Minibinder variants against the Clostridium botulinum ribonuclease P protein component

The target is the ribonuclease P protein component from Clostridium botulinum.

Target sequence: MKENKIRKNKEFRHVYRRGKSYSNRLLVLYICKNRCNINRLGVSVSKKVGKSVIRNRVKRLIKESYRLNLDENMKKGYDLVFIARNSSNDRDYKDIESALINLLKKAGIYN

Starting binder sequence: EDDEERLRDIKELIEVMLDIFRRMVSEFHNNETSTSPKEVRSLMEDIYNGMVYLMRGGADDDEKEIPLTKDDEKAIRDFKKEFKKILKDLASN

Structure prediction before any mutation:
């Protein structure tokens, strides 16, 4: 579980320098191929999105949507960083999942 | 030492992010079919705020911000100053 997370600044730098970005109204995705046969996830929900309760909810919705799509609906071998945009602060699971899937399709890794 | 490595990693990440933002402004000015400056600014601000949060440890499972040194904080303040200059360039052209 923890091996599948992006945590260090040098890991984020690699994704941003070498990868590609995609966005919609709710989320931004930065994505880069890695050298592993697994996907790794970073999620950022800044203080501009809201207070702690709102940020934790948005972060949980992104992580839940990612987990439910990870095994069967996504290609493997990528580092993914999702950034919540300010407009995500009041959206439900269906909105977040639709936005996340939209970005995976744009990136060409949705099955 | 961990502090020196972290500061170097922060500074290098900031450099990459500033390059990304400068390219976004350049692409906006060179694009014959454009989105509004307000929409580009909103996207840039959301990315900027998200990245600063990650530098402070916001991606951790417990969402606990890590303590940063004075040098780390100075680098982040300088990033904010440079980012604001880039936002002005977006509006000025």
């Amino acid at each position: 579980m923890k091996e599948n997370k992006i945590r260090k600044n040098k890991e984020f730098r690699h994704v941003y320098r070498r990868g590609k970005s995609y966005s919609n109204r709710l989320l931004v995705l930065y994505i880069c191929k890695n050298r592993c046969n697994i996907n790794r996830l970073g999620v950022s929900v800044s203080k501009k999105v809201g207070k702690s309760v709102i940020r934790n909810r948005v972060k949980r919705l992104i992580k839940e949507s990612y987990r439910l799509n990870l095994d069967e609906n996504m290609k493997k071998g990528y580092d993914l960083v999702f950034i919540a945009r300010n407009s995500s602060n009041d959206r439900d699971y269906k909105d977040i999942e639709s936005a996340l899937i939209n970005l995976l399709k744009k990136a060409g890794i949705y099955n | 030492e961990d502090d020196e490595e972290r500061l170097r990693d922060i500074k290098e990440l900031i450099e990459v992010m500033l390059d990304i933002f400068r390219r976004m402004v350049s692409e906006f000015h060179n694009n014959e079919t454009s989105t509004s400056p307000k929409e580009v600014r909103s996207l840039m601000e959301d990315i900027y705020n998200g990245m600063v949060y990650l530098m402070r440890g916001g991606a951790d499972d417990d969402e606990k911000e890590i303590p940063l040194t004075k040098d780390d904080e100075k680098a982040i303040r300088d990033f904010k100053k440079e980012f604001k200059k880039i936002l002005k360039d977006l509006a000025s052209n």

Every structure and every effect on binding described here comes from computation, not from an experiment.

The pair L54I and E63G is expected to leave binding about as it is in the starting design, which stays the parent, meaning the best design so far. In the binder's second helix, isoleucine meets target F12 and S44 just as leucine does. Glycine at loop position 63 gives up a salt bridge to target K59, which appears dispensable.

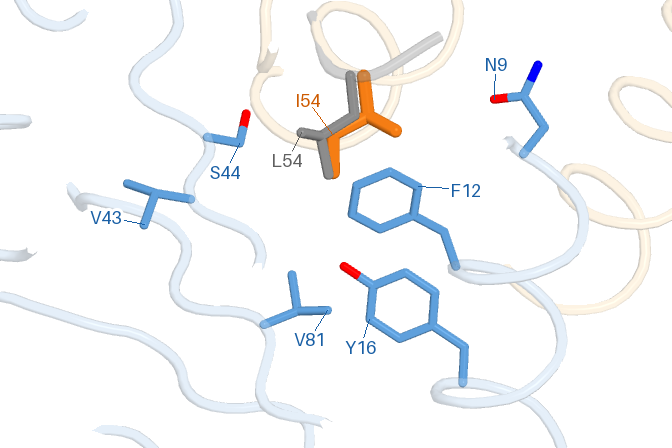
L54I near target F12 and S44, with the old side chain gray, the new one orange and target residues blue. The close-ups each come from a single predicted structure, whose polar contacts are dashed; the description keeps to bonds found in a majority of the models.

Once P37R, M51A and E63G are made, the predicted interaction is strengthened, and this variant becomes the parent. In the second helix, position 37 makes no lasting contact either way, and A51 loses methionine's contact with target Y16. The salt bridge to target K59 goes again. Meanwhile, binder I20, L54 and A59 gain contacts with target Y30, Y16 and F12, respectively. Removing methionine may let the binder settle against these aromatic rings, but no single replacement can take the credit.

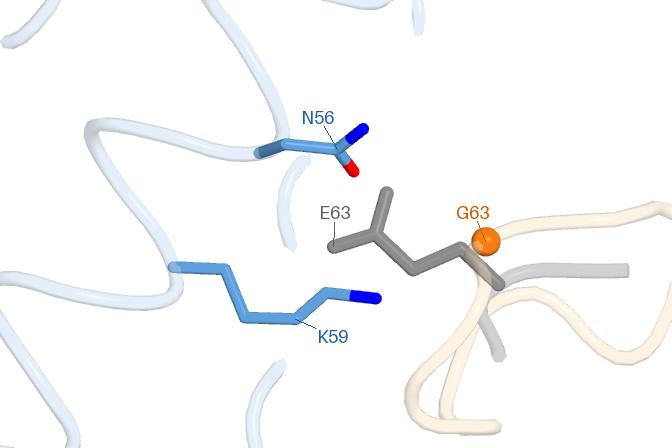
E63G beside target N56 and K59.

Benchmarked against the parent, the V16Y variant ranks lower for predicted binding and is dropped. Valine in the first helix nestles among target R13, Y16 and R17, whereas tyrosine keeps only R17. The binder shifts, and its E12 loses a salt bridge to target R13, suggesting that the ring is too large here.

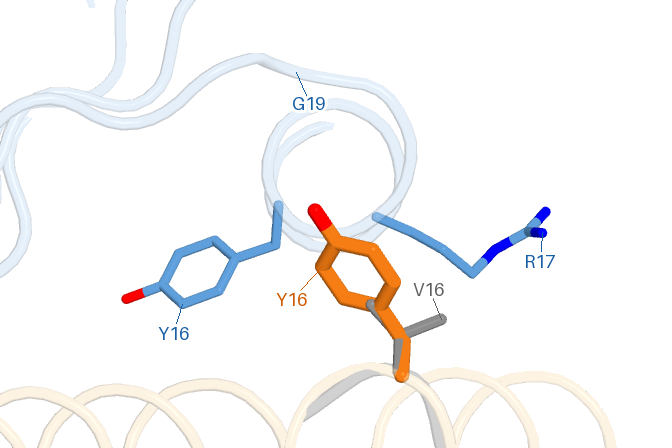
V16Y near target Y16 and R17, with the old binder laid onto the new pose.

The binder is next modified through L54V, and its computed affinity rises slightly, making this the parent. Leucine touches target F12, Y16 and S44, while valine keeps F12 and picks up N9. Binder E39 also gains a salt bridge to target R85. A shorter hydrophobic side chain may fit a little more comfortably beside the phenyl ring.

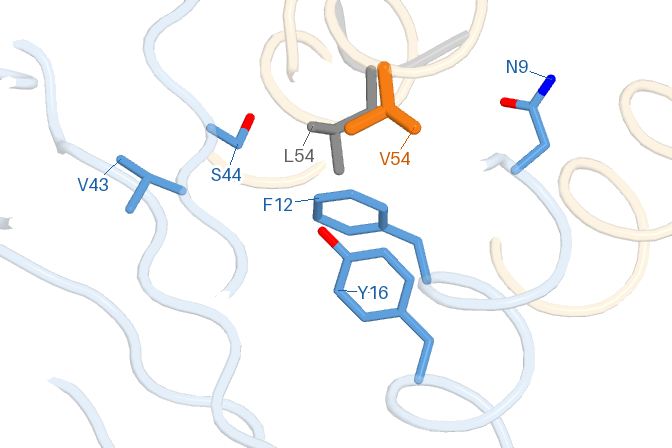
L54V among target N9, F12, Y16 and S44.

N31G with T35K yields a binder predicted to grip the target about as firmly as the parent, which is retained. Both positions lie in a loop: residue 31 has no lasting target contact, and K35 only grazes target S23. Salt bridges form and break elsewhere, with no evident net benefit.

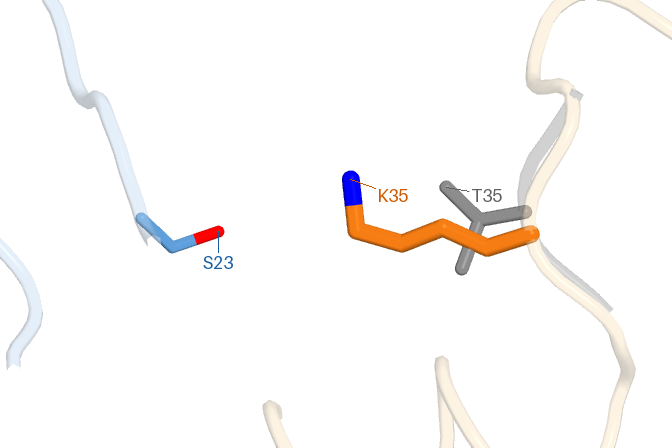
T35K beside target S23.

Together, V16I, S42E and Y53A are expected to leave binding much as it is, and they are not carried forward. Isoleucine preserves valine's contacts with target R13, Y16 and R17. In the second helix, E42 loses serine's hydrogen bond to target R85, and A53 keeps only S46 from the target's S44 to S46 stretch. The tyrosine ring seems unnecessary, unless the other replacements mask its loss.

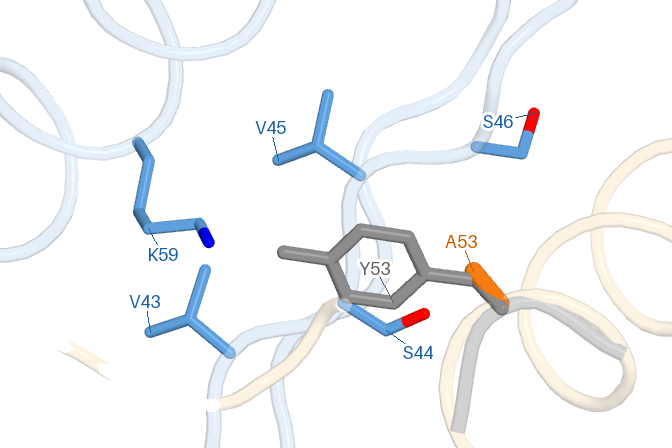
Y53A alongside target S44, V45 and S46.

Once I10T and A59L are made, the modelled interaction is undermined, so the parent stands. T10 in the first helix gains a hydrogen bond to target N9, while binder V54 loses touch with that residue. At loop position 59, leucine keeps alanine's contact with target R7 but not with F12. Either replacement could be disturbing the fit around this patch.

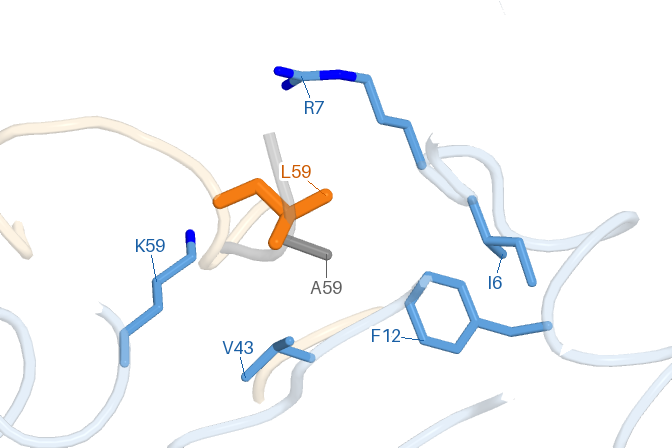
A59L near target R7 and F12.

Set against the parent, the variant with M17N, I20W and N49D ranks lower for computed binding and is discarded. In the first helix, N17 trades methionine's contact with target Y16 for a hydrogen bond to Y30, and W20 spreads over target S21 to S23, V28 and Y30, also leaving Y16. In the second helix, D49 adds a hydrogen bond to target S46. The binder shifts and loses its E12 salt bridge to target R13, so the new contacts may come at the cost of the first helix's seating.

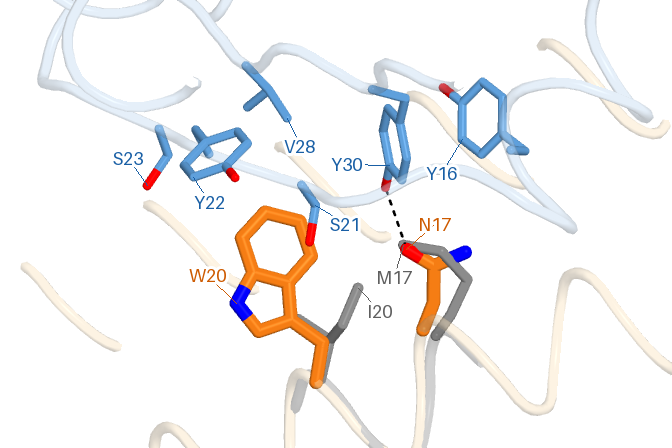
I20W and M17N near target Y16, S23, V28 and Y30, with the old binder laid onto the new pose.

The binder is modified through Y48K, Y53A and T69S, and its predicted affinity holds roughly steady, leaving the parent in place. Binder positions 48, in the second helix, and 69, in a loop, make no persistent target contact before or after. A53 again touches only target S46, further suggesting that the ring contributes little.

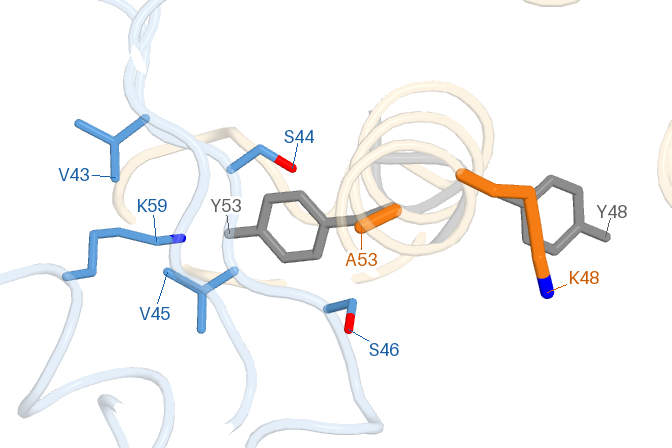
Y53A and Y48K, with target S44, V45 and S46.

E39Y with V54M yields a binder expected to grip the target less firmly than the parent, and neither is kept. Y39 in the second helix exchanges a salt bridge to target R85 for hydrogen bonds to S23 and R85. M54 leaves target N9 and reaches F12, Y16 and S44, as leucine does. The lost charge pair or the longer side chain at 54 could be responsible, although other variants lose that salt bridge without penalty.

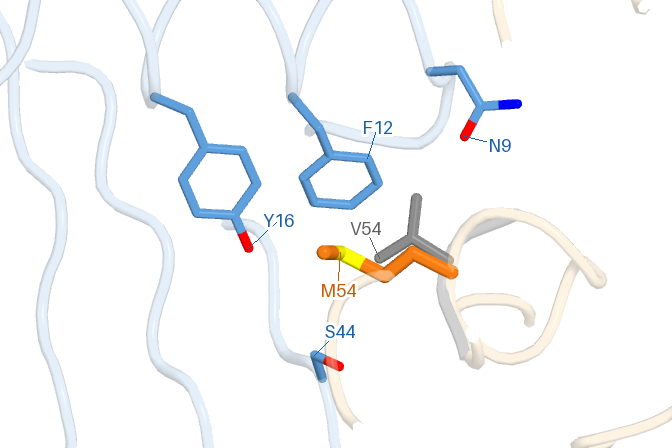
V54M among target N9, F12, Y16 and S44.

N31G alone is expected to leave binding essentially unchanged, and the parent stays. Neither asparagine nor glycine at this loop position engages the target. Binder E39 and D61 lose salt bridges to target R85 and K63, apparently at little cost.

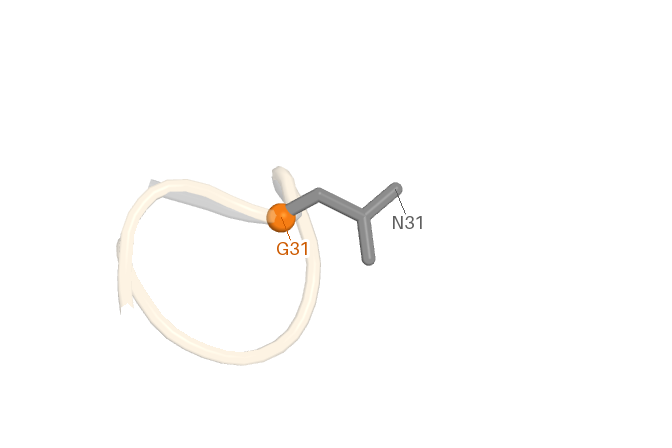
N31G, with no target residue close enough to be drawn.

Once T35K and Y53N are made, the predicted interaction is slightly strengthened, and the variant becomes the parent. K35 again only brushes target S23. N53 gives up tyrosine's contact with target V45, stays against S46 and forms a hydrogen bond to S44. A small amide plausibly suits these serines, and T35K shows no benefit alongside N31G, so Y53N is the likelier contributor, though it is not tested alone.

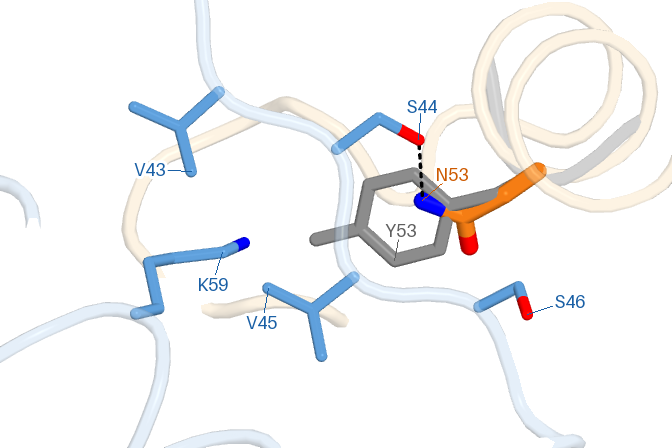
Y53N alongside target S44, V45 and S46.

Benchmarked against the parent, the variant with D46Q, N49W and G58Y ranks lower for predicted binding and is set aside. Q46 in the second helix still lies against target R85 but cannot form aspartate's salt bridge. W49 keeps the contact with target K48, and loop residue Y58 adds a hydrogen bond to target K47. Binder L43 and I47 also change partners. A poorer fit around target R85 is one possible cause, but the replacements are not separated.

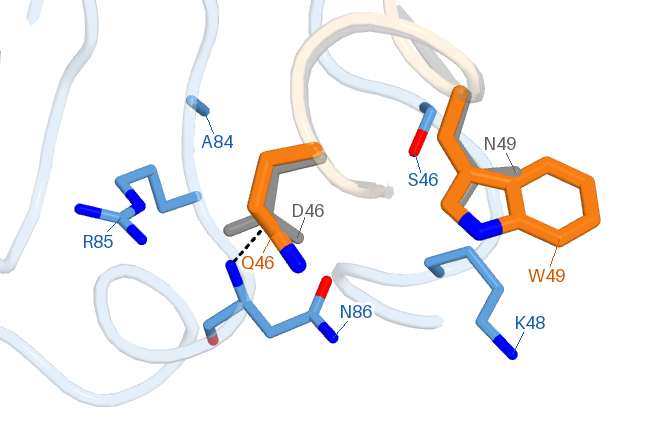
D46Q and N49W near target K48, R85 and N86.

The binder is modified through G50Q, and its computed affinity falls sharply, so glycine stays. G50 in the second helix forms a backbone hydrogen bond to target S44. Glutamine keeps this and adds contacts with target S44 to S46, I83 and A84, but binder I47 loses target V28 and I83. Glycine probably allows a close approach to the target's strand, and extra hydrogen bonds do not seem to repay the crowding.

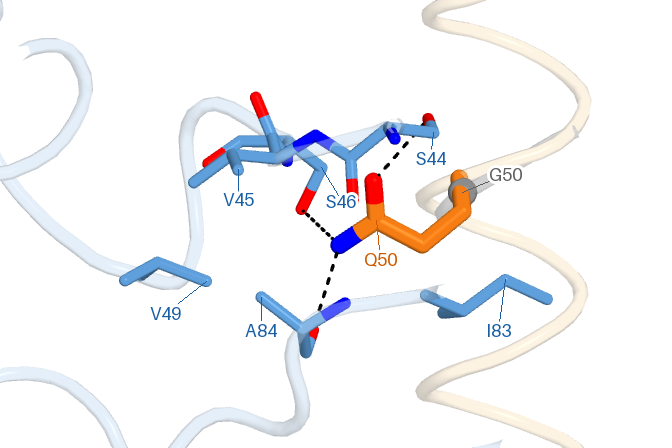
G50Q among target S44, V45, S46, I83 and A84.

M17W yields a binder predicted to grip the target far less firmly than the parent, and it is rejected. Tryptophan keeps methionine's contact with target Y16 and adds Y30, but binder I20 loses both tyrosines. The rigid indole appears to displace its neighbour from a surface that flexible methionine can share.

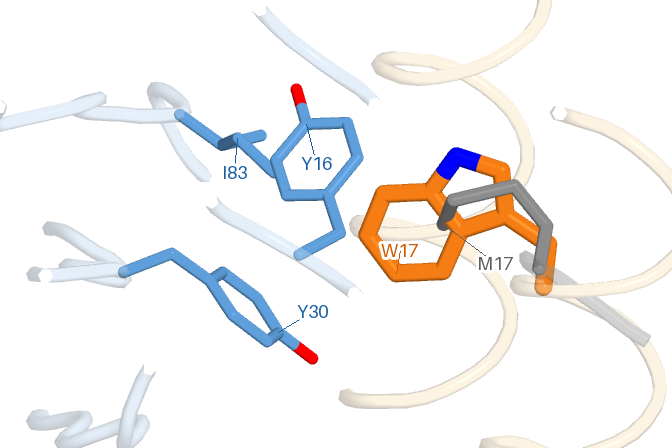
M17W near target Y16, Y30 and I83.

The combination of N53Y, V54T and D60R is expected to leave binding about level, so the parent is unchanged. Y53 again lies along target S44 to S46, and threonine, similar in shape to valine, keeps target N9 and F12. In the loop, R60 loses aspartate's salt bridge to target R7 and backbone hydrogen bond to target K59. These loop contacts seem expendable, at least in this combination.

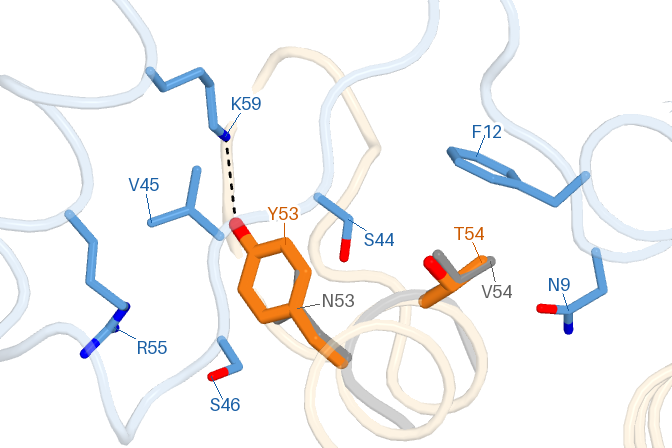
N53Y and V54T near target N9, F12, S44 and S46.

Once A59H is made, the modelled interaction is about as strong as in the parent, which is kept. Histidine retains alanine's contact with target F12 and adds a hydrogen bond to the backbone of target R7. Binder D60 loses its salt bridge to that arginine, so gains and losses may cancel.

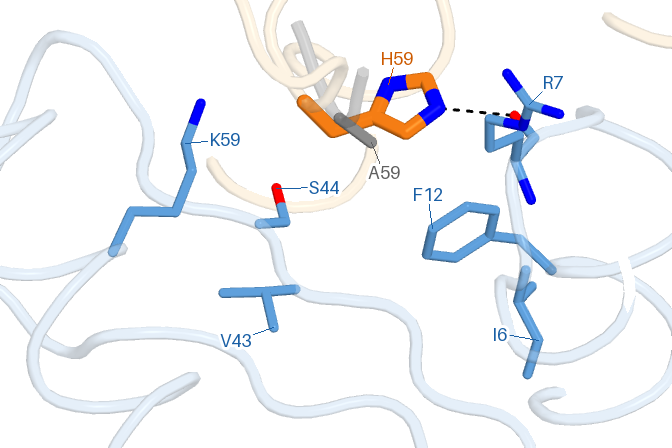
A59H near target R7 and F12.

Compared with the parent, the variant with K38E, N53A and V54I ranks about equally for predicted binding and is not adopted. Position 38 in the second helix has no lasting target contact, and A53 loses the hydrogen bond to target S44. I54 leaves target N9 and touches F12, Y16 and S44. Methionine has those same partners in a lower-ranked variant, so they alone do not explain the outcomes.

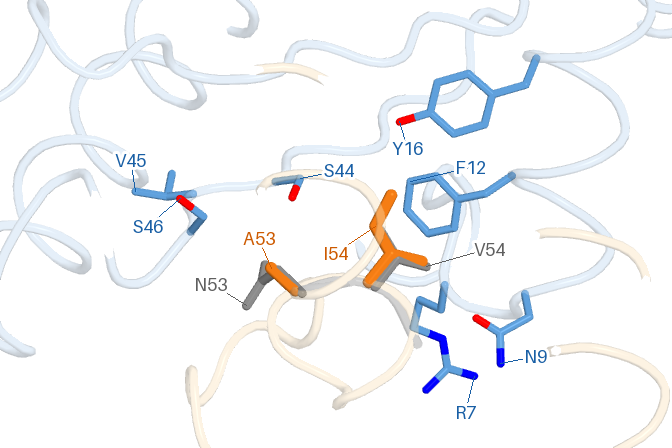
V54I and N53A near target F12, Y16, S44 and S46.

The binder is modified through I10K, V16Q and I47M, and its predicted affinity falls, so the parent stands. Residue 10 still only skims target N9. Q16 keeps valine's partners, but binder E12 loses its salt bridge to target R13. M47 in the second helix keeps target V28 and swaps I83 for Y30. Losing a branched hydrophobic side chain at 16 or 47 may loosen the fit, though neither is isolated.

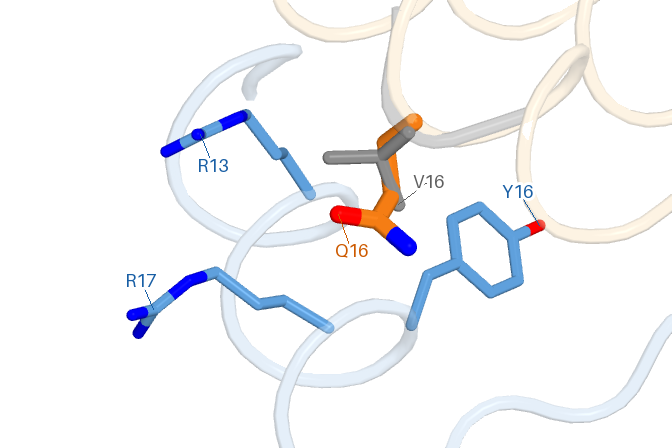
V16Q among target R13, Y16 and R17.

The best design overall carries T35K, P37R, M51A, Y53N, L54V and E63G. It ranks far above the start for predicted binding, and its interface is modelled with confidence.

Final binder sequence: EDDEERLRDIKELIEVMLDIFRRMVSEFHNNETSKSRKEVRSLMEDIYNGAVNVMRGGADDDGKEIPLTKDDEKAIRDFKKEFKKILKDLASN

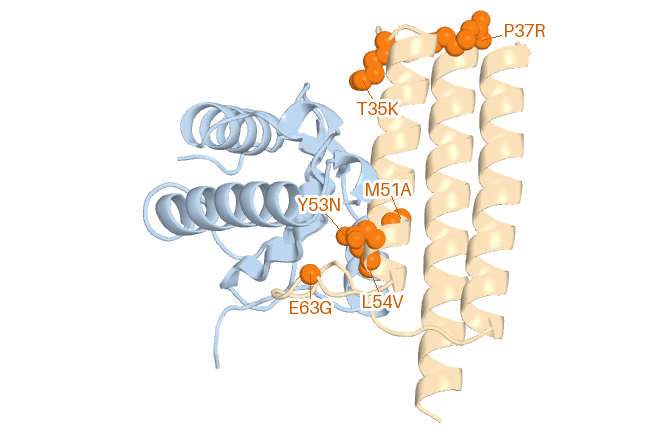
The final complex, with the target pale blue, the binder pale orange and side chains that differ from the start as orange spheres.

For this target, the predictions favor two helices with modestly sized side chains at the interface. In the first, hydrophobic L13, V16, M17 and I20 surround target Y16, while binder E12 pairs with target R13. In the second, they favor acidic D46 at target R85, branched I47 against target V28 and I83, glycine at 50 beside target S44, and a compact residue such as valine at 54 against target F12. Alanine at binder position 51 and asparagine at 53 belong to favored combinations, although 53 tolerates several side chains. The binder's acidic loop residues D60, D61 and E65 complement target R7, K5, K63 and K47, but their individual salt bridges appear negotiable.

The predictions argue most strongly against glutamine at binder position 50 and tryptophan at 17, followed by tyrosine at 16. Each larger side chain costs neighbouring residues their contacts, so preserving the close fit of both helices appears to matter more than adding contacts at any one position.